The starting design is a 76-residue minibinder that lays two helices against ribonuclease VapC from Cellulosimicrobium cellulans. All structures and binding effects described here come from computation, not measurement.

Target sequence: MAGYIVDNSVWGRIKVPEVRQAVEALTDVIYTVTPQRLEFLYSATSQEDFDKQQQFLDAVGVYLEPADDLNDTCEDIQRALATHGKLRSVGPVDVMIAAYAYRHRLTVLHYDSDFSDHIAASIQGFQQEWVVPRGSL

Starting binder sequence: MVVISLATIRLIAIRLFISFNYDDDDDDSDDSDDSDEEFKKLMKALEKLAKKANKEYKKEQKRKRKRKRKRKRKRR

Predicted complex (target, then binder):
């Protein structure tokens, strides 16, 4: 299985031309997952805005169902963060997103150092990519 | 049936989303209601195309997994 989970740190910057161009240039499938969708839609300011945002998510990506062992994967990632002294450095939503990506060998596309500095440092085989070079925005 | 790629649907969705949510020409309040309805119509049509494309993508991935498992069993 190949593809991307696009973190909301990317969607929140999608009006930046370099970010938009990088996402448009991806050569593989974008998946959406429940924790990412919940975080995305949490920012909606009205029912109308919520519906627009939901329609966007449904058009831009393929919804990925949780694997049967997702909860175990989440706990394994959290344990690895704790072992590396990074437990409080990464919030639960980012752990869940990483669990989906790790379980299916997908790449998290982001602009958030939690994935590169903490999760990738704690989990061998976790795939992540900065949407544009770090610090260039 | 004509199959529009997931990549093409993604590109159109992103550009529509940016266009309708970040257009700062605020003097057209009459047009803002029309713009919201146009966005909903276009995005809903795009969502339907995406659902068809996603369904075909999932079918093809399922076929690929079945072929891979079948080859493993025969190799003994």
């Amino acid at each position: 299985m190949a593809g991307y989970i696009v973190d909301n740190s990317v969607w929140g910057r999608i009006k930046v031309p370099e970010v938009r161009q990088a996402v448009e240039a991806l050569t593989d499938v974008i998946y959406t997952v429940t924790p990412q969708r919940l975080e995305f839609l949490y920012s909606a300011t009205s029912q109308e805005d919520f519906d627009k945002q939901q329609q966007f998510l449904d058009a831009v990506g393929v919804y990925l169902e949780p694997a049967d062992d997702l909860n175990d994967t989440c706990e394994d990632i959290q344990r690895a963060l704790a072992t590396h002294g990074k437990l409080r450095s990464v919030g639960p939503v980012d752990v869940m997103i990483a669990a989906y990506a790790y379980r299916h060998r997908l790449t998290v596309l982001h602009y958030d150092s939690d994935f590169s500095d903490h999760i990738a440092a704690s989990i061998q085989g976790f795939q992540q990519e900065w949407v544009v070079p770090r610090g260039s925005l | 049936m004509v199959v529009i790629s997931l990549a093409t649907i993604r590109l159109i969705a992103i550009r529509l989303f940016i266009s309708f949510n970040y257009d700062d020409d605020d003097d057209d309040s009459d047009d803002s209601d029309d713009s919201d309805e146009e966005f909903k119509k276009l995005m809903k049509a795009l969502e339907k195309l995406a659902k068809k494309a996603n369904k075909e993508y999932k079918k093809e991935q399922k076929r690929k997994r079945k072929r891979k498992r079948k080859r493993k069993r025969k190799r003994r």

On the binder's first helix, Ile14 sits among target Trp11, Ile14, Arg20, Val23, Phe56 and Val60, while Ala13 and Phe17 also cover target Phe56. Binder Arg10 hydrogen-bonds to the target backbone at Leu26 and Asp28, and binder Arg15 forms a salt bridge with target Glu24. The second helix runs along target Lys52, Gln55, Asp58 and Ala59, then brings its Tyr57 against target loop residues Val29 and Tyr31. Each round changes the binder and is compared with the reference, the best design so far.

In round 1, following Lys74Phe, predicted binding is essentially unaltered. The position lies near the end of the second helix, where neither side chain keeps hold of the target. The starting design remains the reference.

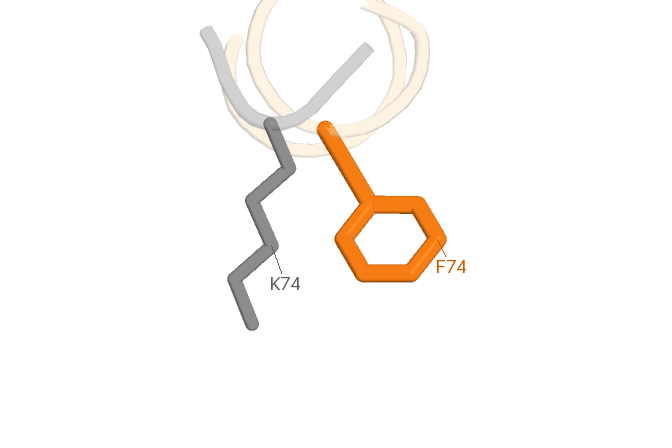
Lys74Phe, with the old binder overlaid on the new pose, the old side chain gray and the new one orange; target residues, blue in close-ups, are too distant to appear. In every panel, a dashed line is a polar contact in that particular model; the description keeps to bonds found in a majority of the models.

Round 2 tests Ile9His/Arg15His/Phe17Leu/Ala50Leu, which is predicted to reduce affinity. Binder His15 loses the salt bridge to target Glu24, and Leu17 keeps target Phe56 but no longer reaches Phe40 or Gln53. These losses may outweigh a new hydrogen bond from His9 to the backbone of target Ala59 and the shift of Leu50 onto target Gly61 and Val62. The set is dropped.

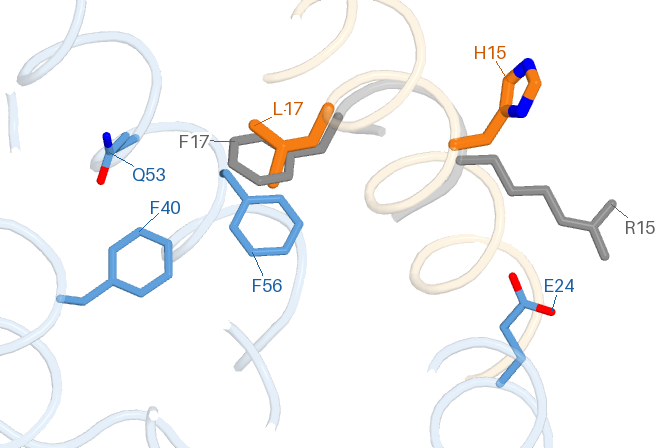
Phe17Leu and Arg15His with target Glu24, Phe40, Gln53 and Phe56.

In round 3, modeling suggests that with Leu6Val/Arg10Met/Asp36Leu/Glu47Arg the binder loses much of its affinity, and the reference stands. Methionine cannot reproduce the hydrogen bonds of binder Arg10, nor leucine the salt bridge from Asp36 to target Lys52. The variant cannot be placed reliably on the target, however, so the cause is unresolved.

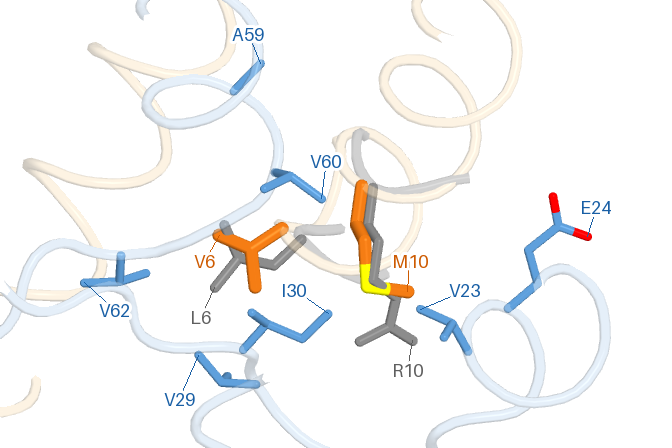
Arg10Met and Leu6Val near target Val23, Val29, Ile30, Val60 and Val62.

The predicted affinity conferred by Ile14Arg/Ile18Met/Asn54His/Tyr57Phe in round 4 falls far below that of the reference, which is kept. No dependable binding mode emerges. One plausible cause is that binder Arg14 brings a charge into the largely nonpolar site around target Trp11, Phe56 and Val60, although that change is not isolated.

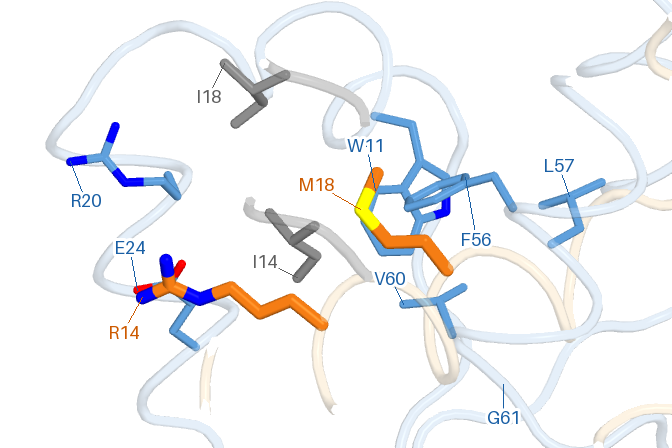
Ile14Arg and Ile18Met overlaid on the earlier pose, with target Trp11, Arg20, Phe56 and Val60.

In the round 5 prediction, Met43Gln/Tyr57Phe/Lys58Arg appears neutral and is not adopted. Binder Gln43 still rests on target Gln55. Phe57 gives up the hydrogen bond to target Tyr31 but keeps the ring packing and adds target Val62, while Arg58 bonds to the backbone of target Tyr63. The gains and losses may cancel.

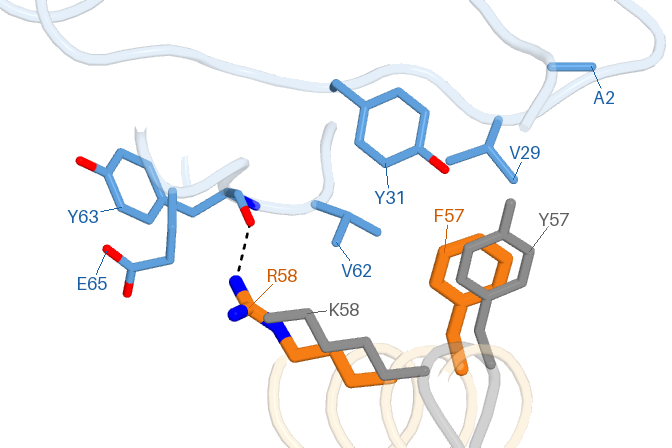
Tyr57Phe and Lys58Arg with target Val29, Tyr31, Val62 and Tyr63.

In round 6, following Arg15Glu/Ile18Val/Asn54His, predicted binding is enhanced. Reversing the charge at binder position 15 moves its salt bridge from target Glu24 to Arg20, though Glu15 now lies against the like-charged Glu24. Binder Val18 keeps target Ile14 and Arg20, and His54 keeps target Val62. The new pairing may be responsible, but the changes are only tested together. All three enter the new reference.

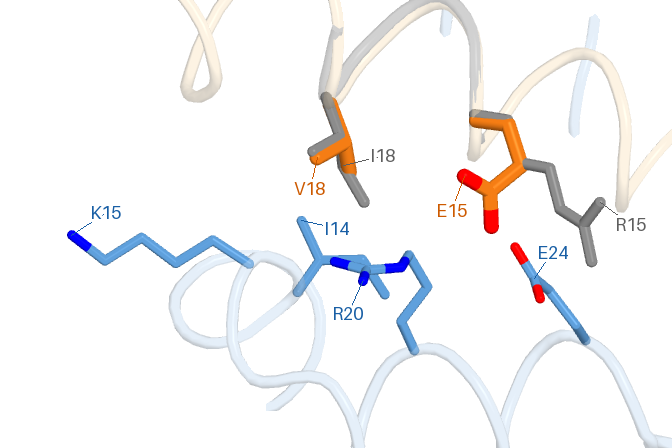
Ile18Val and Arg15Glu with target Ile14, Lys15, Arg20 and Glu24.

Round 7 tests Arg10Met/Ala13Gln/Glu15Phe, which is computed to reduce affinity sharply and is discarded. Phenylalanine cannot form the salt bridge to target Arg20, and glutamine puts a larger, polar group where Ala13 fits against target Phe56, Ala59 and Val60. Either could matter, but the pose is too uncertain to tell.

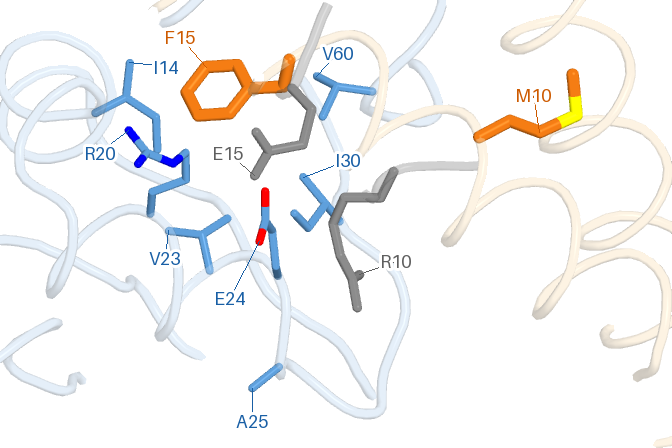
Arg10Met and Glu15Phe overlaid on the earlier pose, with target Arg20, Val23, Glu24, Ile30 and Val60.

In round 8, modeling suggests that with Lys62Arg the binder retains its affinity. The change preserves the charge at a second-helix position with no lasting target contact before or after. The reference stays.

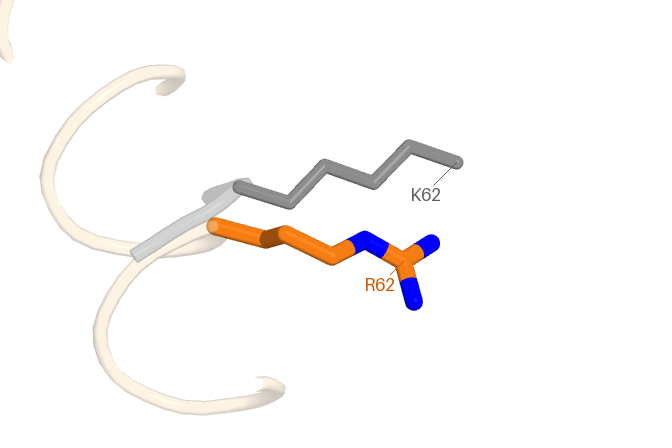
Lys62Arg, with no target residue near enough to draw.

The computed affinity of Leu11Pro/Ile14Met/Val18Leu/Lys44Asp in round 9 trails that of the reference. Binder Met14 lacks the isoleucine's contacts with target Trp11 and Val60, and Leu18 loses target Ile14, suggesting a poorer fit to the nonpolar site. Pro11 still meets target Glu24 but may strain the helix, while position 44 only grazes target Gln55 either way. None is kept.

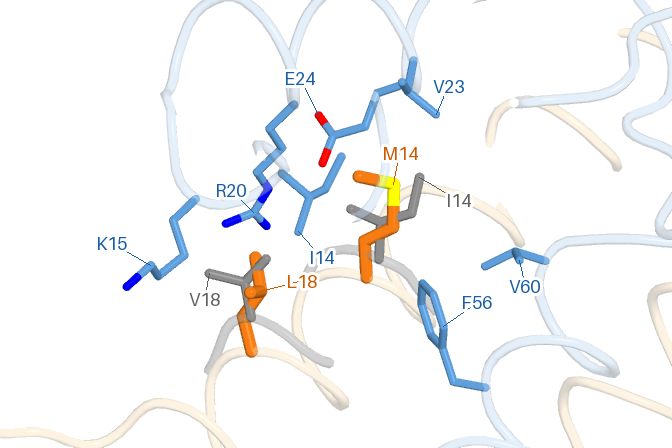
Ile14Met and Val18Leu with target Ile14, Arg20, Val23, Phe56 and Val60.

In the round 10 prediction, Leu6Val appears neutral. Valine settles against target Val29, which leucine only brushes, but the closer contact brings no clear benefit and the reference is unchanged.

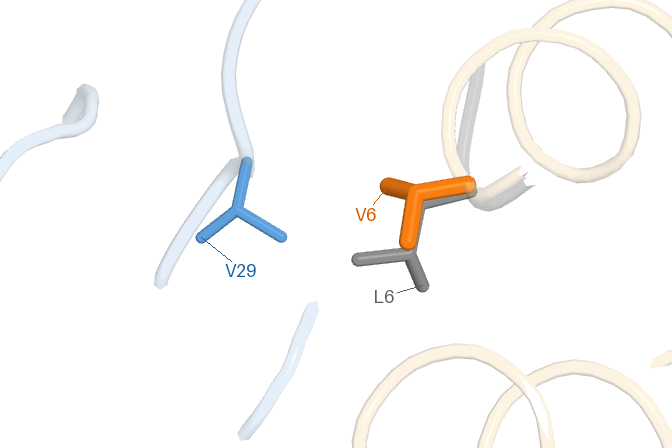
Leu6Val beside target Val29.

In round 11, following Arg10Ala, predicted binding strengthens, and the variant becomes the reference. The arginine hydrogen-bonds to the target backbone at Val23, Leu26 and Asp28, whereas alanine touches only target Val60. Elsewhere, binder Leu46 and Ala50 gain contact with target Ala59, and Tyr57 gains a hydrogen bond to target Tyr31. Arginine's bonds may not repay the cost of partly burying a bulky, charged group, and its removal may let the second helix seat better.

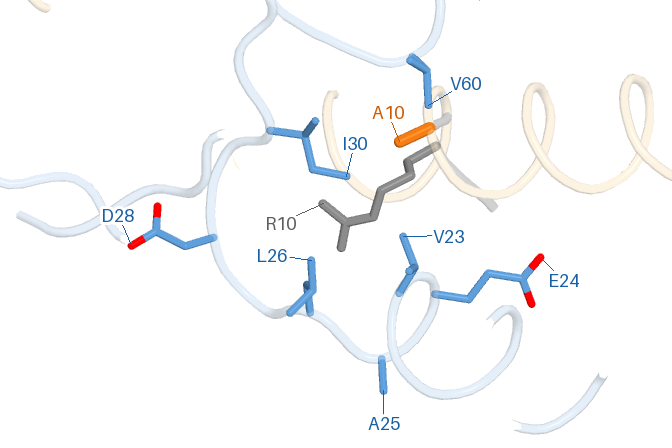
Arg10Ala with target Val23, Leu26, Asp28, Ile30 and Val60.

Round 12 tests Glu15Arg/Phe17Ala/Tyr22Trp/Leu46Phe, which is predicted to lower affinity greatly and is rejected. Binder Ala17 keeps target Phe56 but loses target Ile14 and Gln53, and Trp22 loses the tyrosine's contact with target Lys15. Arg15 trades target Arg20 for Glu24, while Phe46 stays on target Ala59. Thinner packing along the first helix is a likely contributor.

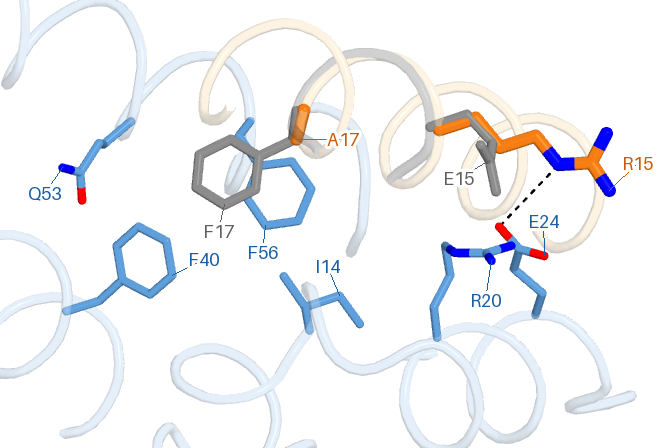
Phe17Ala and Glu15Arg with target Ile14, Arg20, Glu24, Gln53 and Phe56.

In round 13, modeling suggests that with Leu6Val, now alongside Ala10, the binder keeps about the same affinity. Leucine here touches target Val29 and Val62, and valine only Val62. This part of the interface seems to accept either side chain, and the reference holds.

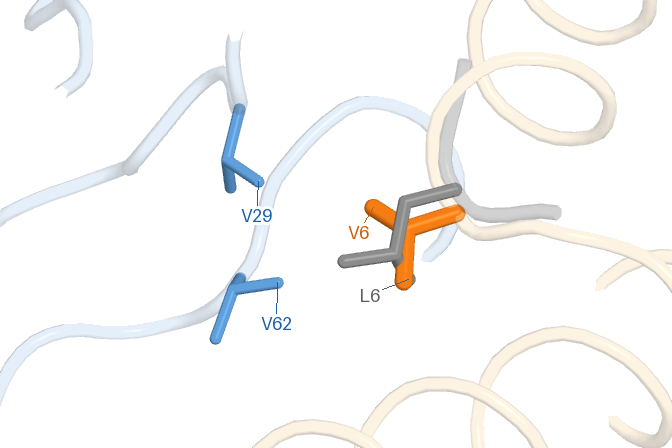
Leu6Val with target Val29 and Val62.

The predicted affinity conferred by Asp30Glu in round 14 roughly equals that of the reference. The residue lies in the loop joining the binder's helices, where neither acid engages the target. The change is not carried forward.

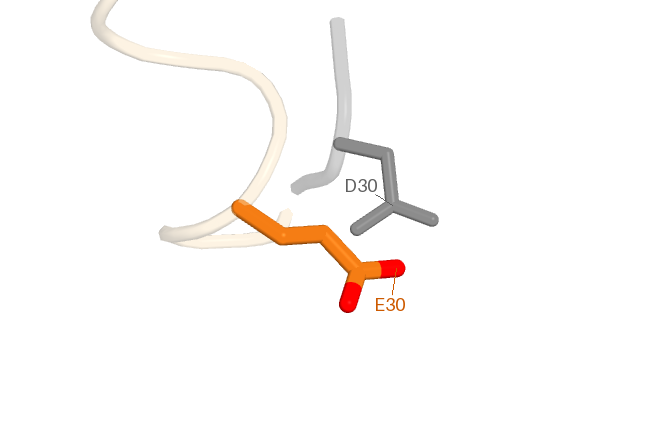
Asp30Glu, with no target residue within drawing range.

In the round 15 prediction, Ile14Leu/Phe17Val/Gln61Met appears to compromise binding severely and is set aside. Binder Gln61 is marginal to the interface, but Ile14 and Phe17 together cover target Ile14 and Phe56. Reshaping one and shrinking the other could spoil that fit, though no trustworthy pose is available to confirm it.

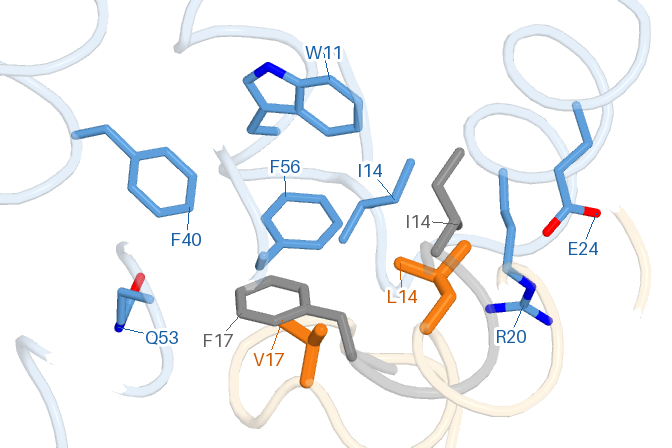
Ile14Leu and Phe17Val overlaid on the earlier pose, with target Trp11, Ile14, Phe40 and Phe56.

In round 16, following Ile9Trp/Ala10Trp/Phe39Asp/Leu46Phe, predicted binding is greatly reduced, and the binder's placement becomes uncertain. Three larger rings may crowd the surface around target Ala59 and Val60, and aspartate removes the ring that lies on target Lys52. Their effects cannot be separated, and the reference is retained.

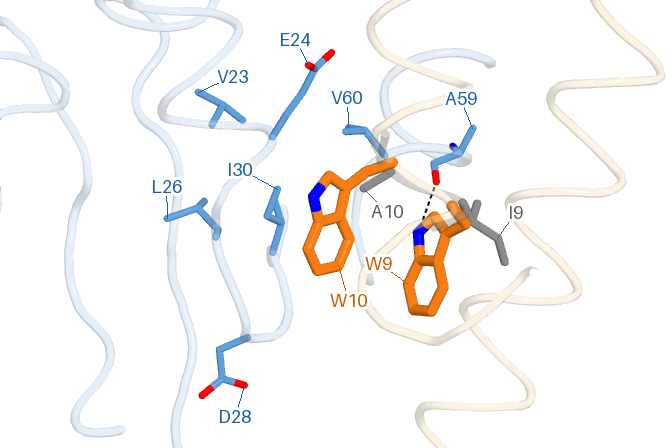
Ala10Trp and Ile9Trp near target Val23, Leu26, Ile30, Ala59 and Val60.

Round 17 tests Leu6Ser/Leu11Tyr/Tyr57Lys, which is computed to reduce affinity. Binder Lys57 gains a salt bridge to target Asp28 but loses target Tyr31 and Val62. Ser6 gives up most of the leucine's contact with target Val29 and Val62, while Tyr11 stays on target Glu24. The new charge pair apparently does not make up for the lost packing, and the set is dropped.

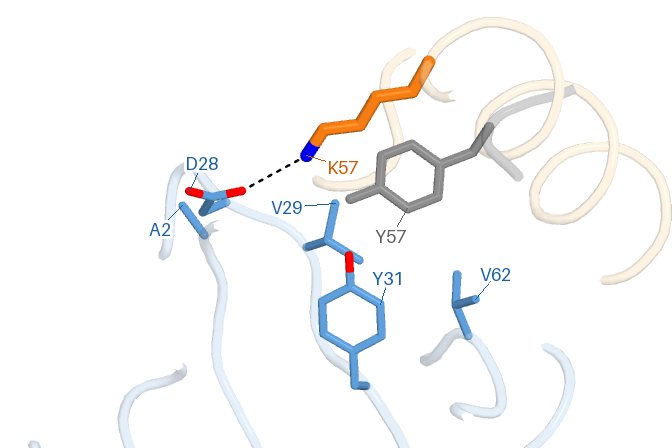
Tyr57Lys with target Asp28, Val29, Tyr31 and Val62.

In round 18, modeling suggests that with Leu6Val/Ala7Leu/Glu47Gln/Arg75Gly the binder gains affinity, and all four changes enter the reference. Binder Gln47 replaces a like-charge approach to target Asp58 with a hydrogen bond and also meets target Gln55. Leu7 reaches target Thr27 and Asp28, which alanine does not. These two are the likeliest contributors, since Val6, on target Val29, is neutral when tested alone and position 75 lies off the interface. Neither is isolated, however.

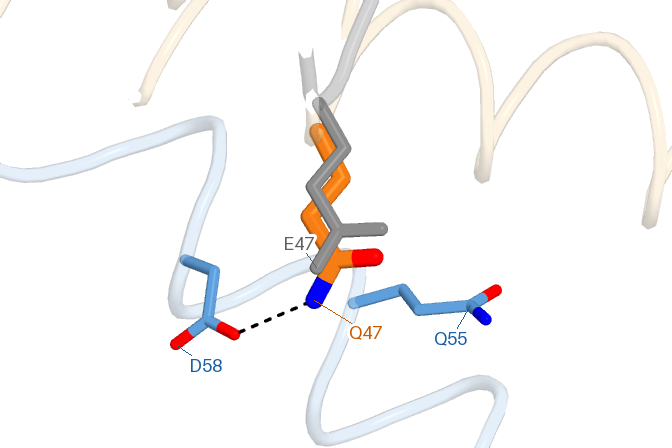
Glu47Gln with target Gln55 and Asp58.

The predicted affinity of Leu7Lys/Ala13Trp/Phe39Ile in round 19 lies far below that of the reference, so the set is not kept. Binder Lys7 exchanges packing against target Thr27 and Asp28 for a hydrogen bond to the backbone of target Leu26. Trp13 meets target Gln55 in place of Val60, Ile39 loses target Lys52, and binder Lys40 loses its salt bridge to target Glu48. The bulky tryptophan may push the helices out of position, though the other changes could contribute.

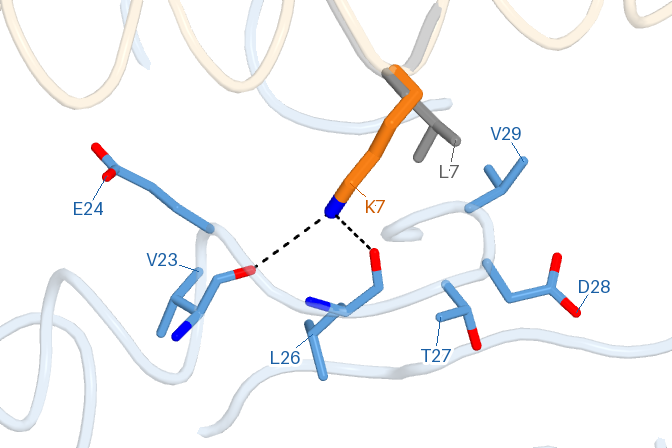
Leu7Lys with target Leu26, Thr27, Asp28 and Val29.

The best design is that of round 18, which is predicted to bind far better than the start and has a confidently modeled interface. It carries Leu6Val/Ala7Leu/Arg10Ala/Arg15Glu/Ile18Val/Glu47Gln/Asn54His/Arg75Gly.

Final binder sequence: MVVISVLTIALIAIELFVSFNYDDDDDDSDDSDDSDEEFKKLMKALQKLAKKAHKEYKKEQKRKRKRKRKRKRKGR

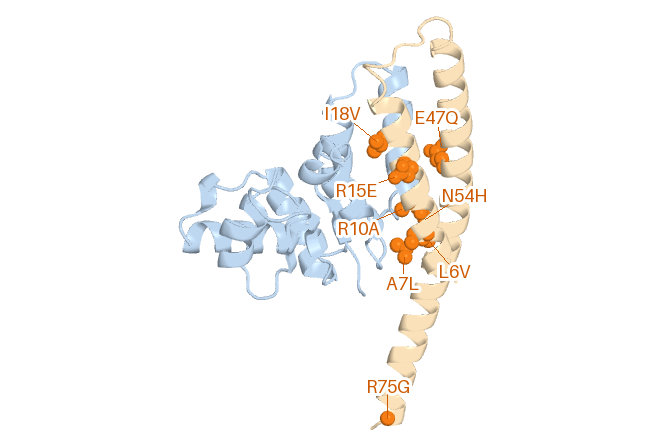
The final complex, with the target pale blue, the binder pale orange and side chains that differ from the start as orange spheres.

The predictions favor a binder whose first helix fits closely over the nonpolar patch formed by target Trp11, Ile14, Phe40, Phe56 and Val60. That means isoleucine at binder position 14, phenylalanine at 17 and alanines at 10 and 13. Only the preference at position 10 rests on a single change; the others are inferred from combinations. Around this core, the favored binder has valine or leucine at 6, leucine at 7, glutamate at 15 facing target Arg20, and valine at 18.

On the second helix, the predictions favor Phe39 against target Lys52, a neutral hydrogen-bonding side chain at 47 opposite target Asp58, and an aromatic ring at 57 over target Val29 and Tyr31. They disfavor combinations that put charge at binder position 14, add bulk at 10 or 13, shrink 17, or trade nonpolar packing at 7 or 57 for a lysine's polar contact. The changes tried alone away from the interface, at binder positions 30, 62 and 74, offer no predicted gain.